Shaping a minibinder against a Pseudomonadaceae chemotaxis protein

The starting design was an 84-residue minibinder that laid its second and third helices against a helical surface of a Pseudomonadaceae chemotaxis protein.

Target sequence, possibly one domain of the protein: MRIGDLTWSNPTARSSDETAASEAQTNAPLTSNREIAESVKVSLSERAERAQQSRNTKDIDDTDLPELIKQLLKQIRELKQQIAELQQQMAELARQQGLTAEERATRLDALRTELTSLSSALTSAYSALAKAMKQQDLTDEQRTSVLKLMNA

Starting binder: GDDDKEKLKESFNQFLEELENIDGNPKDYEDIFDRFGSDFMEILLKALDEDDSDDEEFEELIKLISKFFEKFFEKIDKKLLKND

Computed backbone of the complex, before any changes:
Amino acid sequence: MRIGDLTWSNPTARSSDETAASEAQTNAPLTSNREIAESVKVSLSERAERAQQSRNTKDIDDTDLPELIKQLLKQIRELKQQIAELQQQMAELARQQGLTAEERATRLDALRTELTSLSSALTSAYSALAKAMKQQDLTDEQRTSVLKLMNA
Amino acid sequence: GDDDKEKLKESFNQFLEELENIDGNPKDYEDIFDRFGSDFMEILLKALDEDDSDDEEFEELIKLISKFFEKFFEKIDKKLLKND
Repeated sequence: MRIGDLTWSNPTARSSDETAASEAQTNAPLTSNREIAESVKVSLSERAERAQQSRNTKDIDDTDLPELIKQLLKQIRELKQQIAELQQQMAELARQQGLTAEERATRLDALRTELTSLSSALTSAYSALAKAMKQQDLTDEQRTSVLKLMNA
Repeated sequence: GDDDKEKLKESFNQFLEELENIDGNPKDYEDIFDRFGSDFMEILLKALDEDDSDDEEFEELIKLISKFFEKFFEKIDKKLLKND
């Protein structure tokens, strides 16, 4: 029986690289203080604050859920945020002026590859969370709490 | 079982229909992910709660979820290209 093997073709090595790449993407291109301060200070502050809130896990930490469940919830929340940010970048790239068709296609392909990796990681996290919830014998109230926190 | 797969397919078809109706706002994609993820988790938990559940059947559900994400993102790509 191979529970983790059929979750994805590459469940282990790609997840580590995907996480690191996603974090670099989140922090690098939109945080030029000079450019941002001149153009869209309030709007970009709201995006930075939202990214920081996604890293704020006090609502998860304050529960009595098992630690493995808490870690999986945090992973799922972070993956969802990275996917949403990546989809935003793809939409902006599709509208960006000044790119050749080749440049646009190349950059979109890179983003699609990253999106596929994040999607695989999210599916694996859902599978792991379901198994952990069963193995930990959570009460119905705890299960409801997990599902609520998954979507916070 | 077969009932779990049918529920997953029905949920997926509903979310594909919703995706066709949104305007490409990233927050709308997040909302669809949240509801789809909740349906996935409830179906996975129900499958695990069945005492005679088969690991092979659980893995089949996981494969379906993966396939649905592939189709979901193909749909988003088509919407993004049409907004050129």

All structures here were computed, and every effect rests on a model's rating of the interface, with nothing measured.

On binder helix 2, Met41, Leu44, Leu45 and Leu48 surrounded target Ala130, flanked by salt bridges from Asp34 to target Lys80 and from Asp49 to target Lys134 and Arg143. Helix 3 ran from Glu59, paired with target Lys131, through a hydrophobic stripe to Asp77, paired with target Arg112. Each mutant was made from the best design so far, called the parent.

1. The Ile62Tyr mutant was predicted to bind the target far worse. On helix 3, isoleucine had rested against target Ser127. Tyrosine instead met target Thr123 and hydrogen-bonded to Ser124, while binder Glu59 lost its salt bridge. The ring was probably too bulky for this spot.

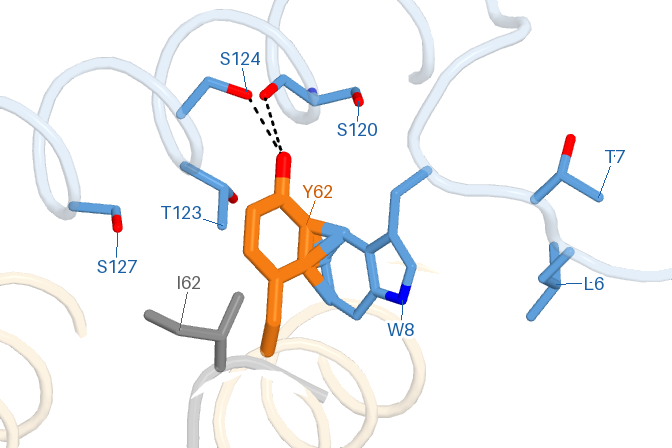
Ile62Tyr, with the old side chain gray, the new one orange, and target residues including Thr123, Ser124 and Ser127 blue. The close-ups each come from a single predicted structure, whose polar contacts are dashed; the discussion ignores those that don't recur across predictions.

2. Judged against the parent, Phe69Lys conferred greatly diminished predicted binding. This helix 3 ring had lain against target Thr123 and Tyr126. Lysine hydrogen-bonded to target Ser119 and Thr123, apparently a poor exchange for nonpolar packing, and binder Asp49 lost its bridge to target Lys134.

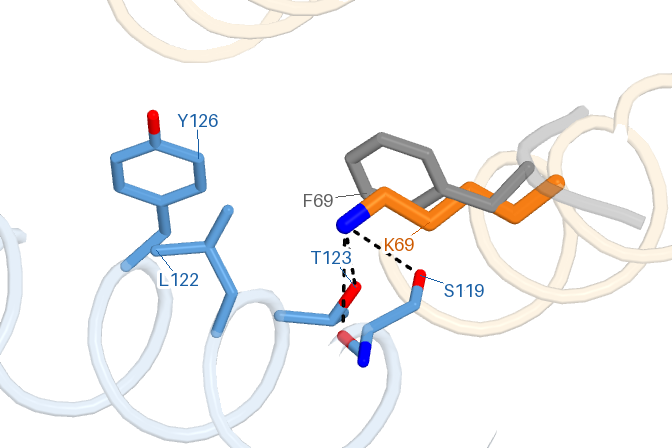
Phe69Lys beside target Ser119, Leu122, Thr123 and Tyr126.

3. With Asp23Pro + Asp84Asn, the binder was modelled as a tighter partner, and this mutant became the parent. Loop position 23 made no lasting target contact in either form. Terminal Asp84 had grazed target Ala94, and asparagine also brushed Ala91 and Arg95. Such light contacts explained little, and neither replacement could be credited alone.

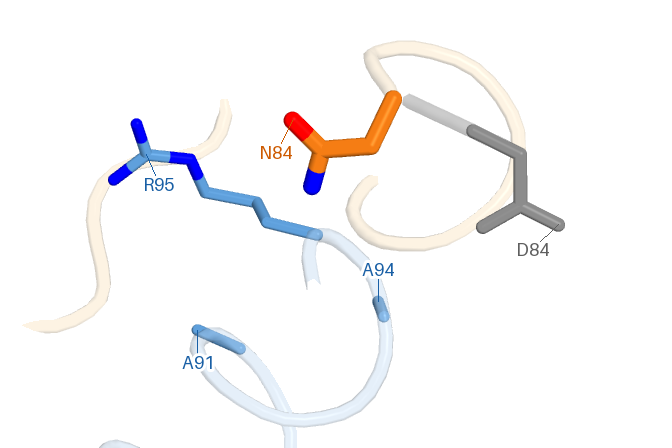
Asp84Asn near target Ala91, Ala94 and Arg95.

4. The Leu45His mutant was predicted to bind far worse. Leucine on helix 2 had nestled against target Ala130 and Met133, whereas the mutant could not be placed reliably. A polar ring presumably suited this greasy patch badly.

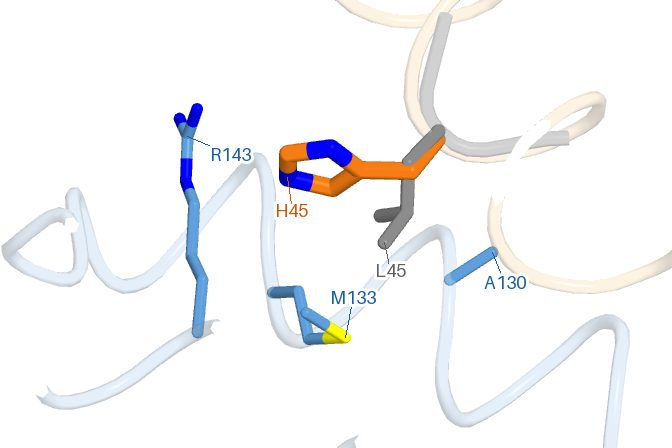
Leu45His with target Ala130, Met133 and Arg143.

5. Relative to the parent, Glu30Val + Asn84Asp diminished computed binding. On helix 2, valine settled against target Ala84, which glutamate had only skimmed. The terminal aspartate no longer brushed target Ala91, and binder Asp34 and Asp49 lost contact with target Asn151 and Lys134, respectively. Either replacement could have been responsible.

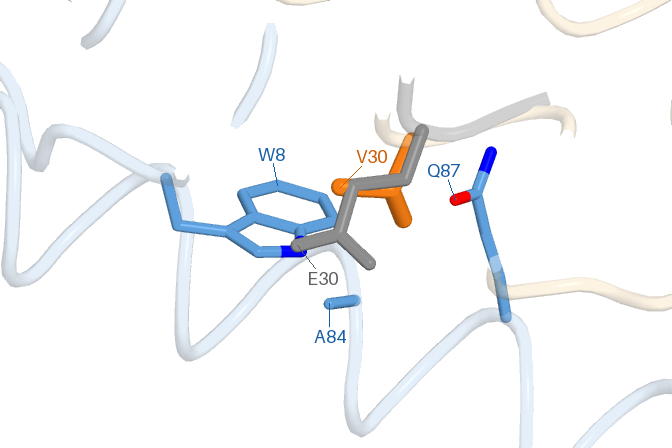
Glu30Val near target Trp8, Ala84 and Gln87.

6. Glu59Arg made the binder a looser partner in the prediction. Glutamate on helix 3 had formed a salt bridge with target Lys131, while arginine found no stable contact. Reversing the charge likely removed a useful attraction.

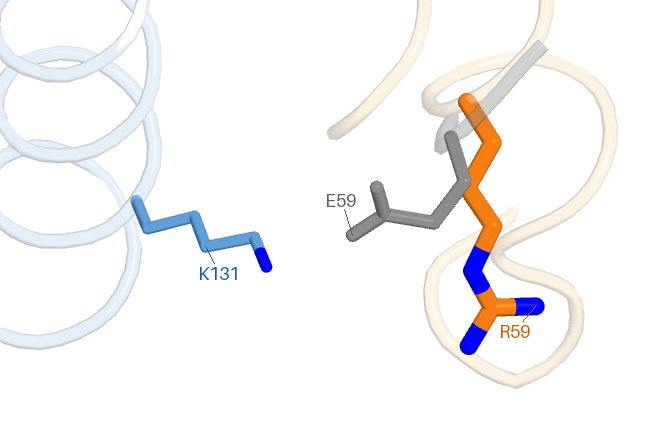
Glu59Arg and target Lys131.

7. The Glu30Tyr + Glu42Asn mutant was expected to bind far worse. Tyrosine leaned more fully on target Ala84, position 42, also on helix 2, stayed against target Leu147, and binder Asp34 lost its packing with target Asn151. These modest changes did not account for so large a drop.

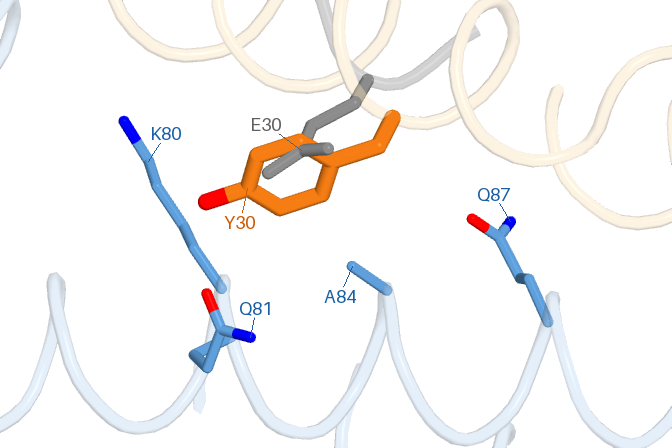
Glu30Tyr with target Lys80, Gln81, Ala84 and Gln87.

8. Compared with the parent, Phe40Tyr conferred much weaker predicted binding. Neither ring on helix 2 held a steady target contact, yet the binder shifted. Its Leu45 and Leu48 left target Ala130 for Arg143, and its Asp49 approached the like-charged target Asp140. The added hydroxyl may have upset how the helix was seated.

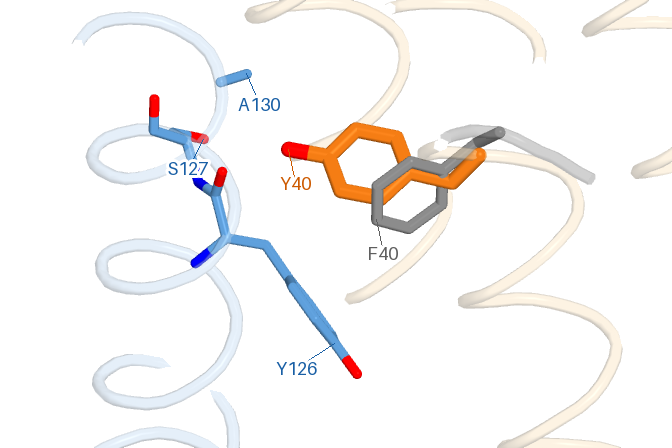
Phe40Tyr, with the old binder laid onto the new pose, near target Tyr126, Ser127 and Ala130.

9. With Gly37Leu, the binder was modelled as a looser partner. Glycine on helix 2 had just grazed target Tyr126 and Met150. Leucine pressed on target Lys80 and Tyr126, but binder Leu45 slipped from target Ala130 to Leu147, and the bridge to target Lys134 disappeared. The extra bulk seemingly displaced better contacts.

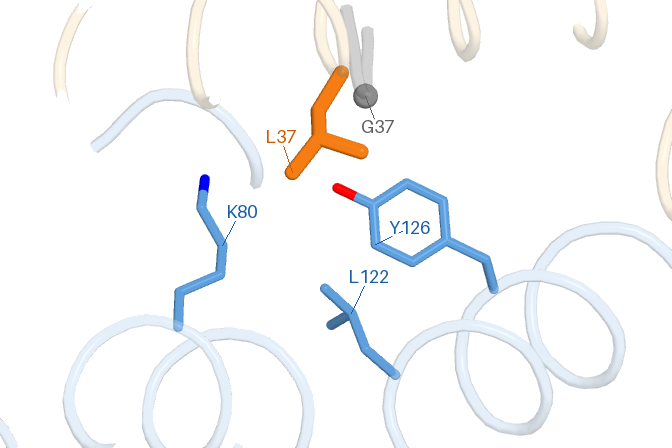
Gly37Leu among target Lys80, Leu122 and Tyr126.

10. The Ser38Glu + Phe58Tyr mutant was predicted to bind about as well as the parent, which was retained. Glutamate on helix 2 preserved serine's hydrogen bond to target Asn151. On helix 3, tyrosine kept the ring's contacts with target Ser127 and Lys131 and added hydrogen bonding to Ser127, perhaps only repaying the cost of shedding water.

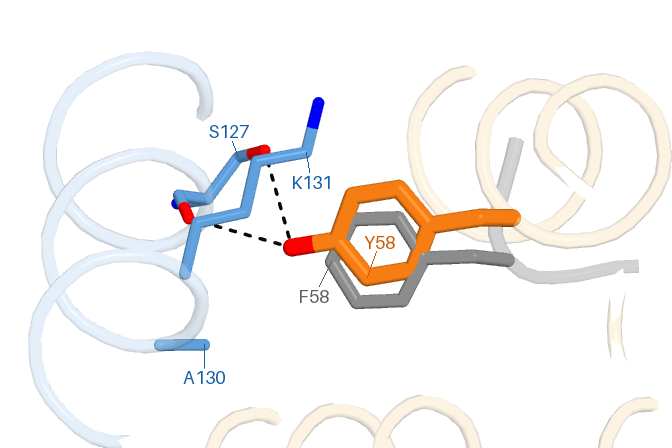
Phe58Tyr beside target Ser127, Ala130 and Lys131.

11. Judged against the parent, Asp77Glu conferred improved computed binding and was carried forward. This helix 3 acid kept its salt bridge to target Arg112 and now also packed against that residue and target Met90. Binder Leu80 and Leu81 gained target Gln87 and Ala94, respectively, although binder Phe73 lost Gln87. The extra methylene probably allowed closer packing without sacrificing the charge pair.

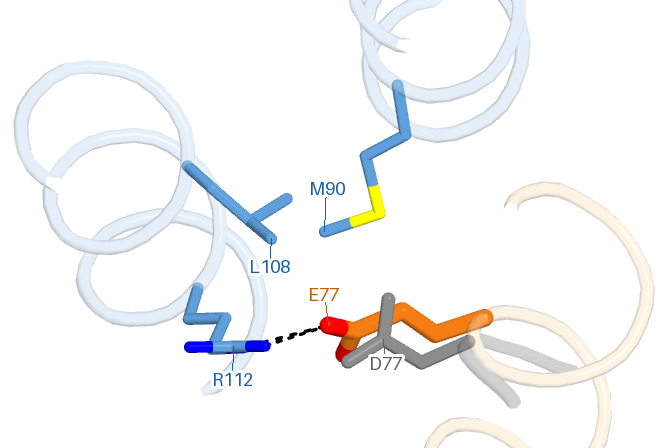
Asp77Glu with target Met90, Leu108 and Arg112.

12. Glu30Tyr on its own made the binder a looser predicted partner. The ring kept glutamate's contact with target Ala84 and added Lys80, but binder Asp34 lost its packing and backbone hydrogen bond with target Asn151. Accommodating the ring may have cost more than it returned.

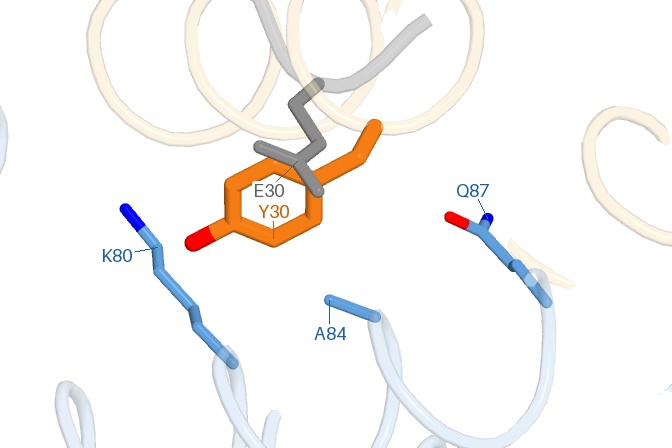
Glu30Tyr near target Lys80, Ala84 and Gln87.

13. The Glu30Gln mutant was expected to bind about equally well and was not kept. Glutamate had rested on target Ala84, while glutamine merely skimmed it and target Lys80 and Gln87. Taken with the valine and tyrosine mutants, this suggested that a flexible polar chain mattered more than charge here.

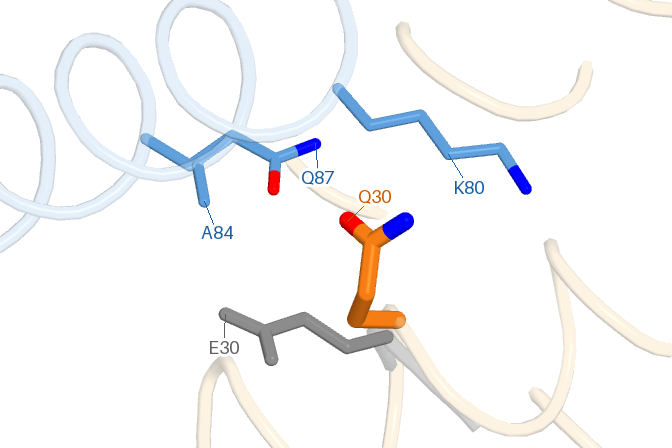
Glu30Gln near target Lys80, Ala84 and Gln87.

14. Ile62Val conferred essentially no change in predicted binding, so the parent stayed. Valine sat against target Ser127 just as isoleucine had. Given the earlier tyrosine result, this site appeared to prefer a compact aliphatic side chain.

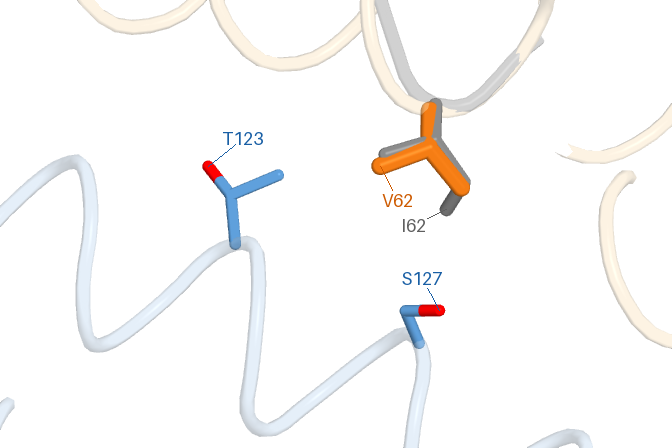
Ile62Val beside target Thr123 and Ser127.

15. With Glu42Gln + Phe69Tyr, the binder was modelled as a roughly unchanged partner, and neither replacement was kept. Position 42 remained on target Leu147. The ring at 69 held target Leu122 but exchanged Thr123 and Tyr126 for Ser119. Unlike lysine, tyrosine preserved an aromatic surface, which may explain the tolerance.

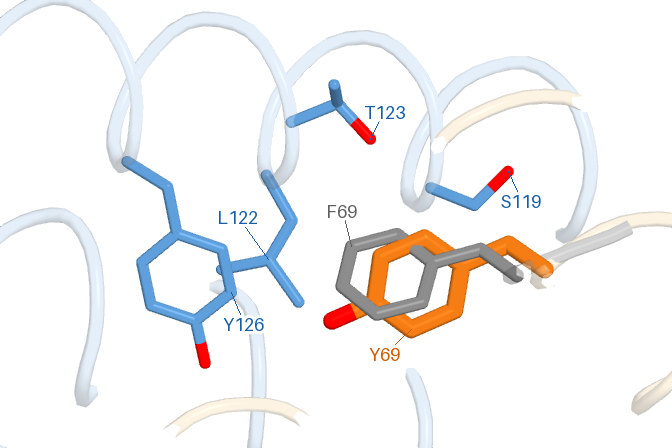
Phe69Tyr among target Ser119, Leu122, Thr123 and Tyr126.

16. The Met41Gln mutant was predicted to bind far worse. Methionine had reached from helix 2 into a cluster of target Leu129, Ala130, Leu147 and Met150. With glutamine, no trustworthy arrangement emerged. Although similar in length, an amide was probably too polar to bury there.

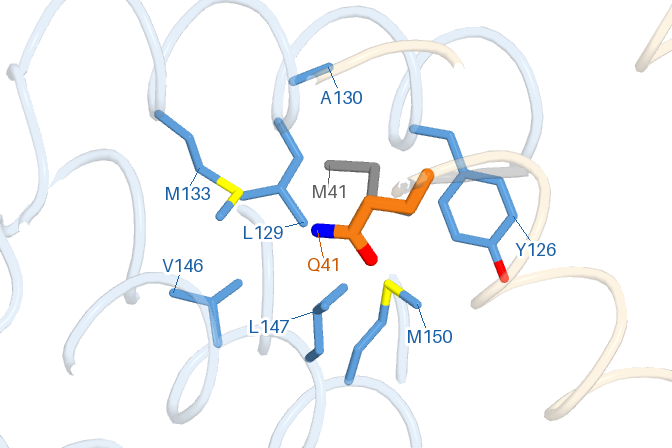
Met41Gln, laid onto the earlier design's pose, with target residues including Leu129, Ala130, Leu147 and Met150.

17. Against the parent, Ser38Arg conferred little change in computed binding and was not adopted. Serine's hydrogen bond to target Asn151 gave way to glancing contacts with target Leu147, Lys148, Met150 and Asn151. That bond therefore seemed dispensable.

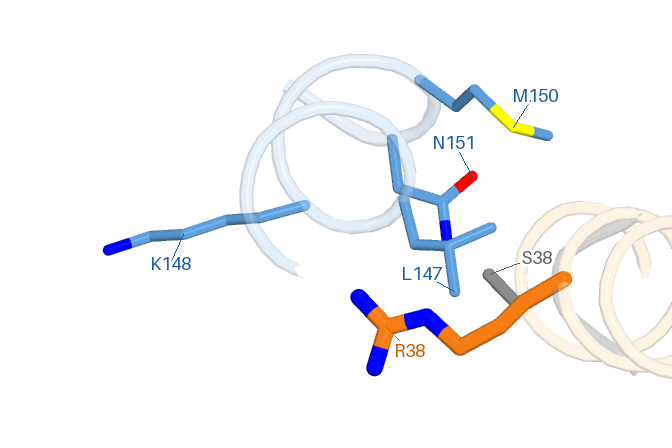
Ser38Arg near target Leu147, Lys148, Met150 and Asn151.

18. Phe40Ile made the binder a tighter predicted partner and was kept. Phenylalanine had made no lasting target contact, whereas isoleucine brushed target Tyr126, and neighboring binder Leu44 now packed against that ring too. A smaller nonpolar residue may have let helix 2 settle, where the larger, more polar tyrosine had disturbed it.

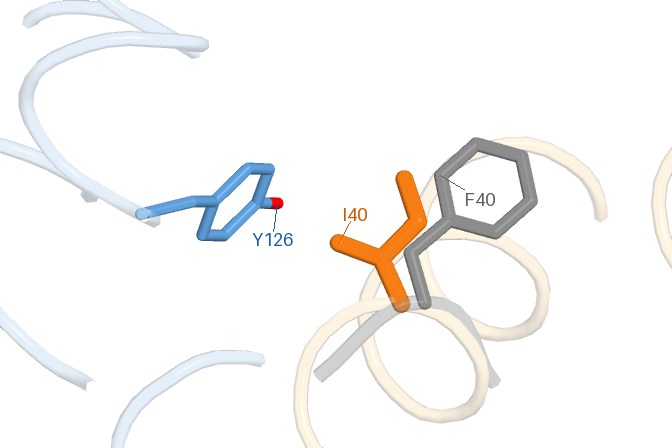
Phe40Ile beside target Tyr126.

The best design overall carried Asp23Pro + Phe40Ile + Asp77Glu + Asp84Asn. It was predicted to bind far better than the starting design, with a confidently modelled interface.

Final binder: GDDDKEKLKESFNQFLEELENIPGNPKDYEDIFDRFGSDIMEILLKALDEDDSDDEEFEELIKLISKFFEKFFEKIEKKLLKNN

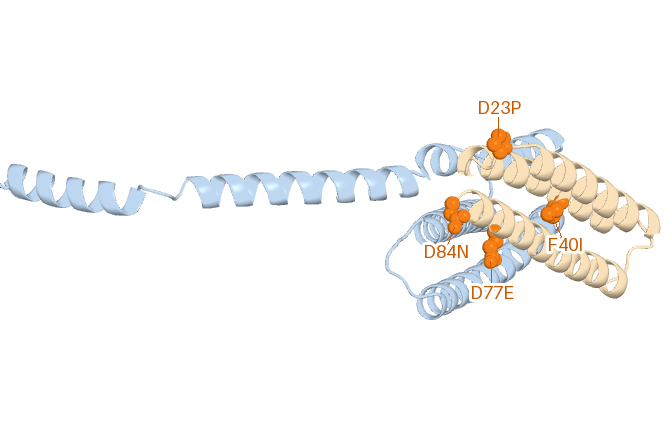
The whole final complex, with the target pale blue, the binder pale orange and the side chains that differ from the start as orange spheres.

The predictions favored a hydrophobic center, with binder Met41 and Leu45, accompanied by Leu44 and Leu48, covering the patch around target Ala130. On helix 3 they favored an aromatic ring at 69 near target Leu122 and a compact aliphatic residue at 62 against target Ser127. Binder acids suited the target's flanking positive charges, notably glutamate at 59 near Lys131 and at 77 against Arg112.

Beside this center, the binder fared best with isoleucine at 40, glycine at 37 and glutamate or glutamine at 30, while position 38 was permissive. The predictions argued against polar replacements at 41 and 45, positive charge at 59 and 69, leucine at 37, and tyrosine at 30, 40 or 62, where new contacts came at the expense of established ones.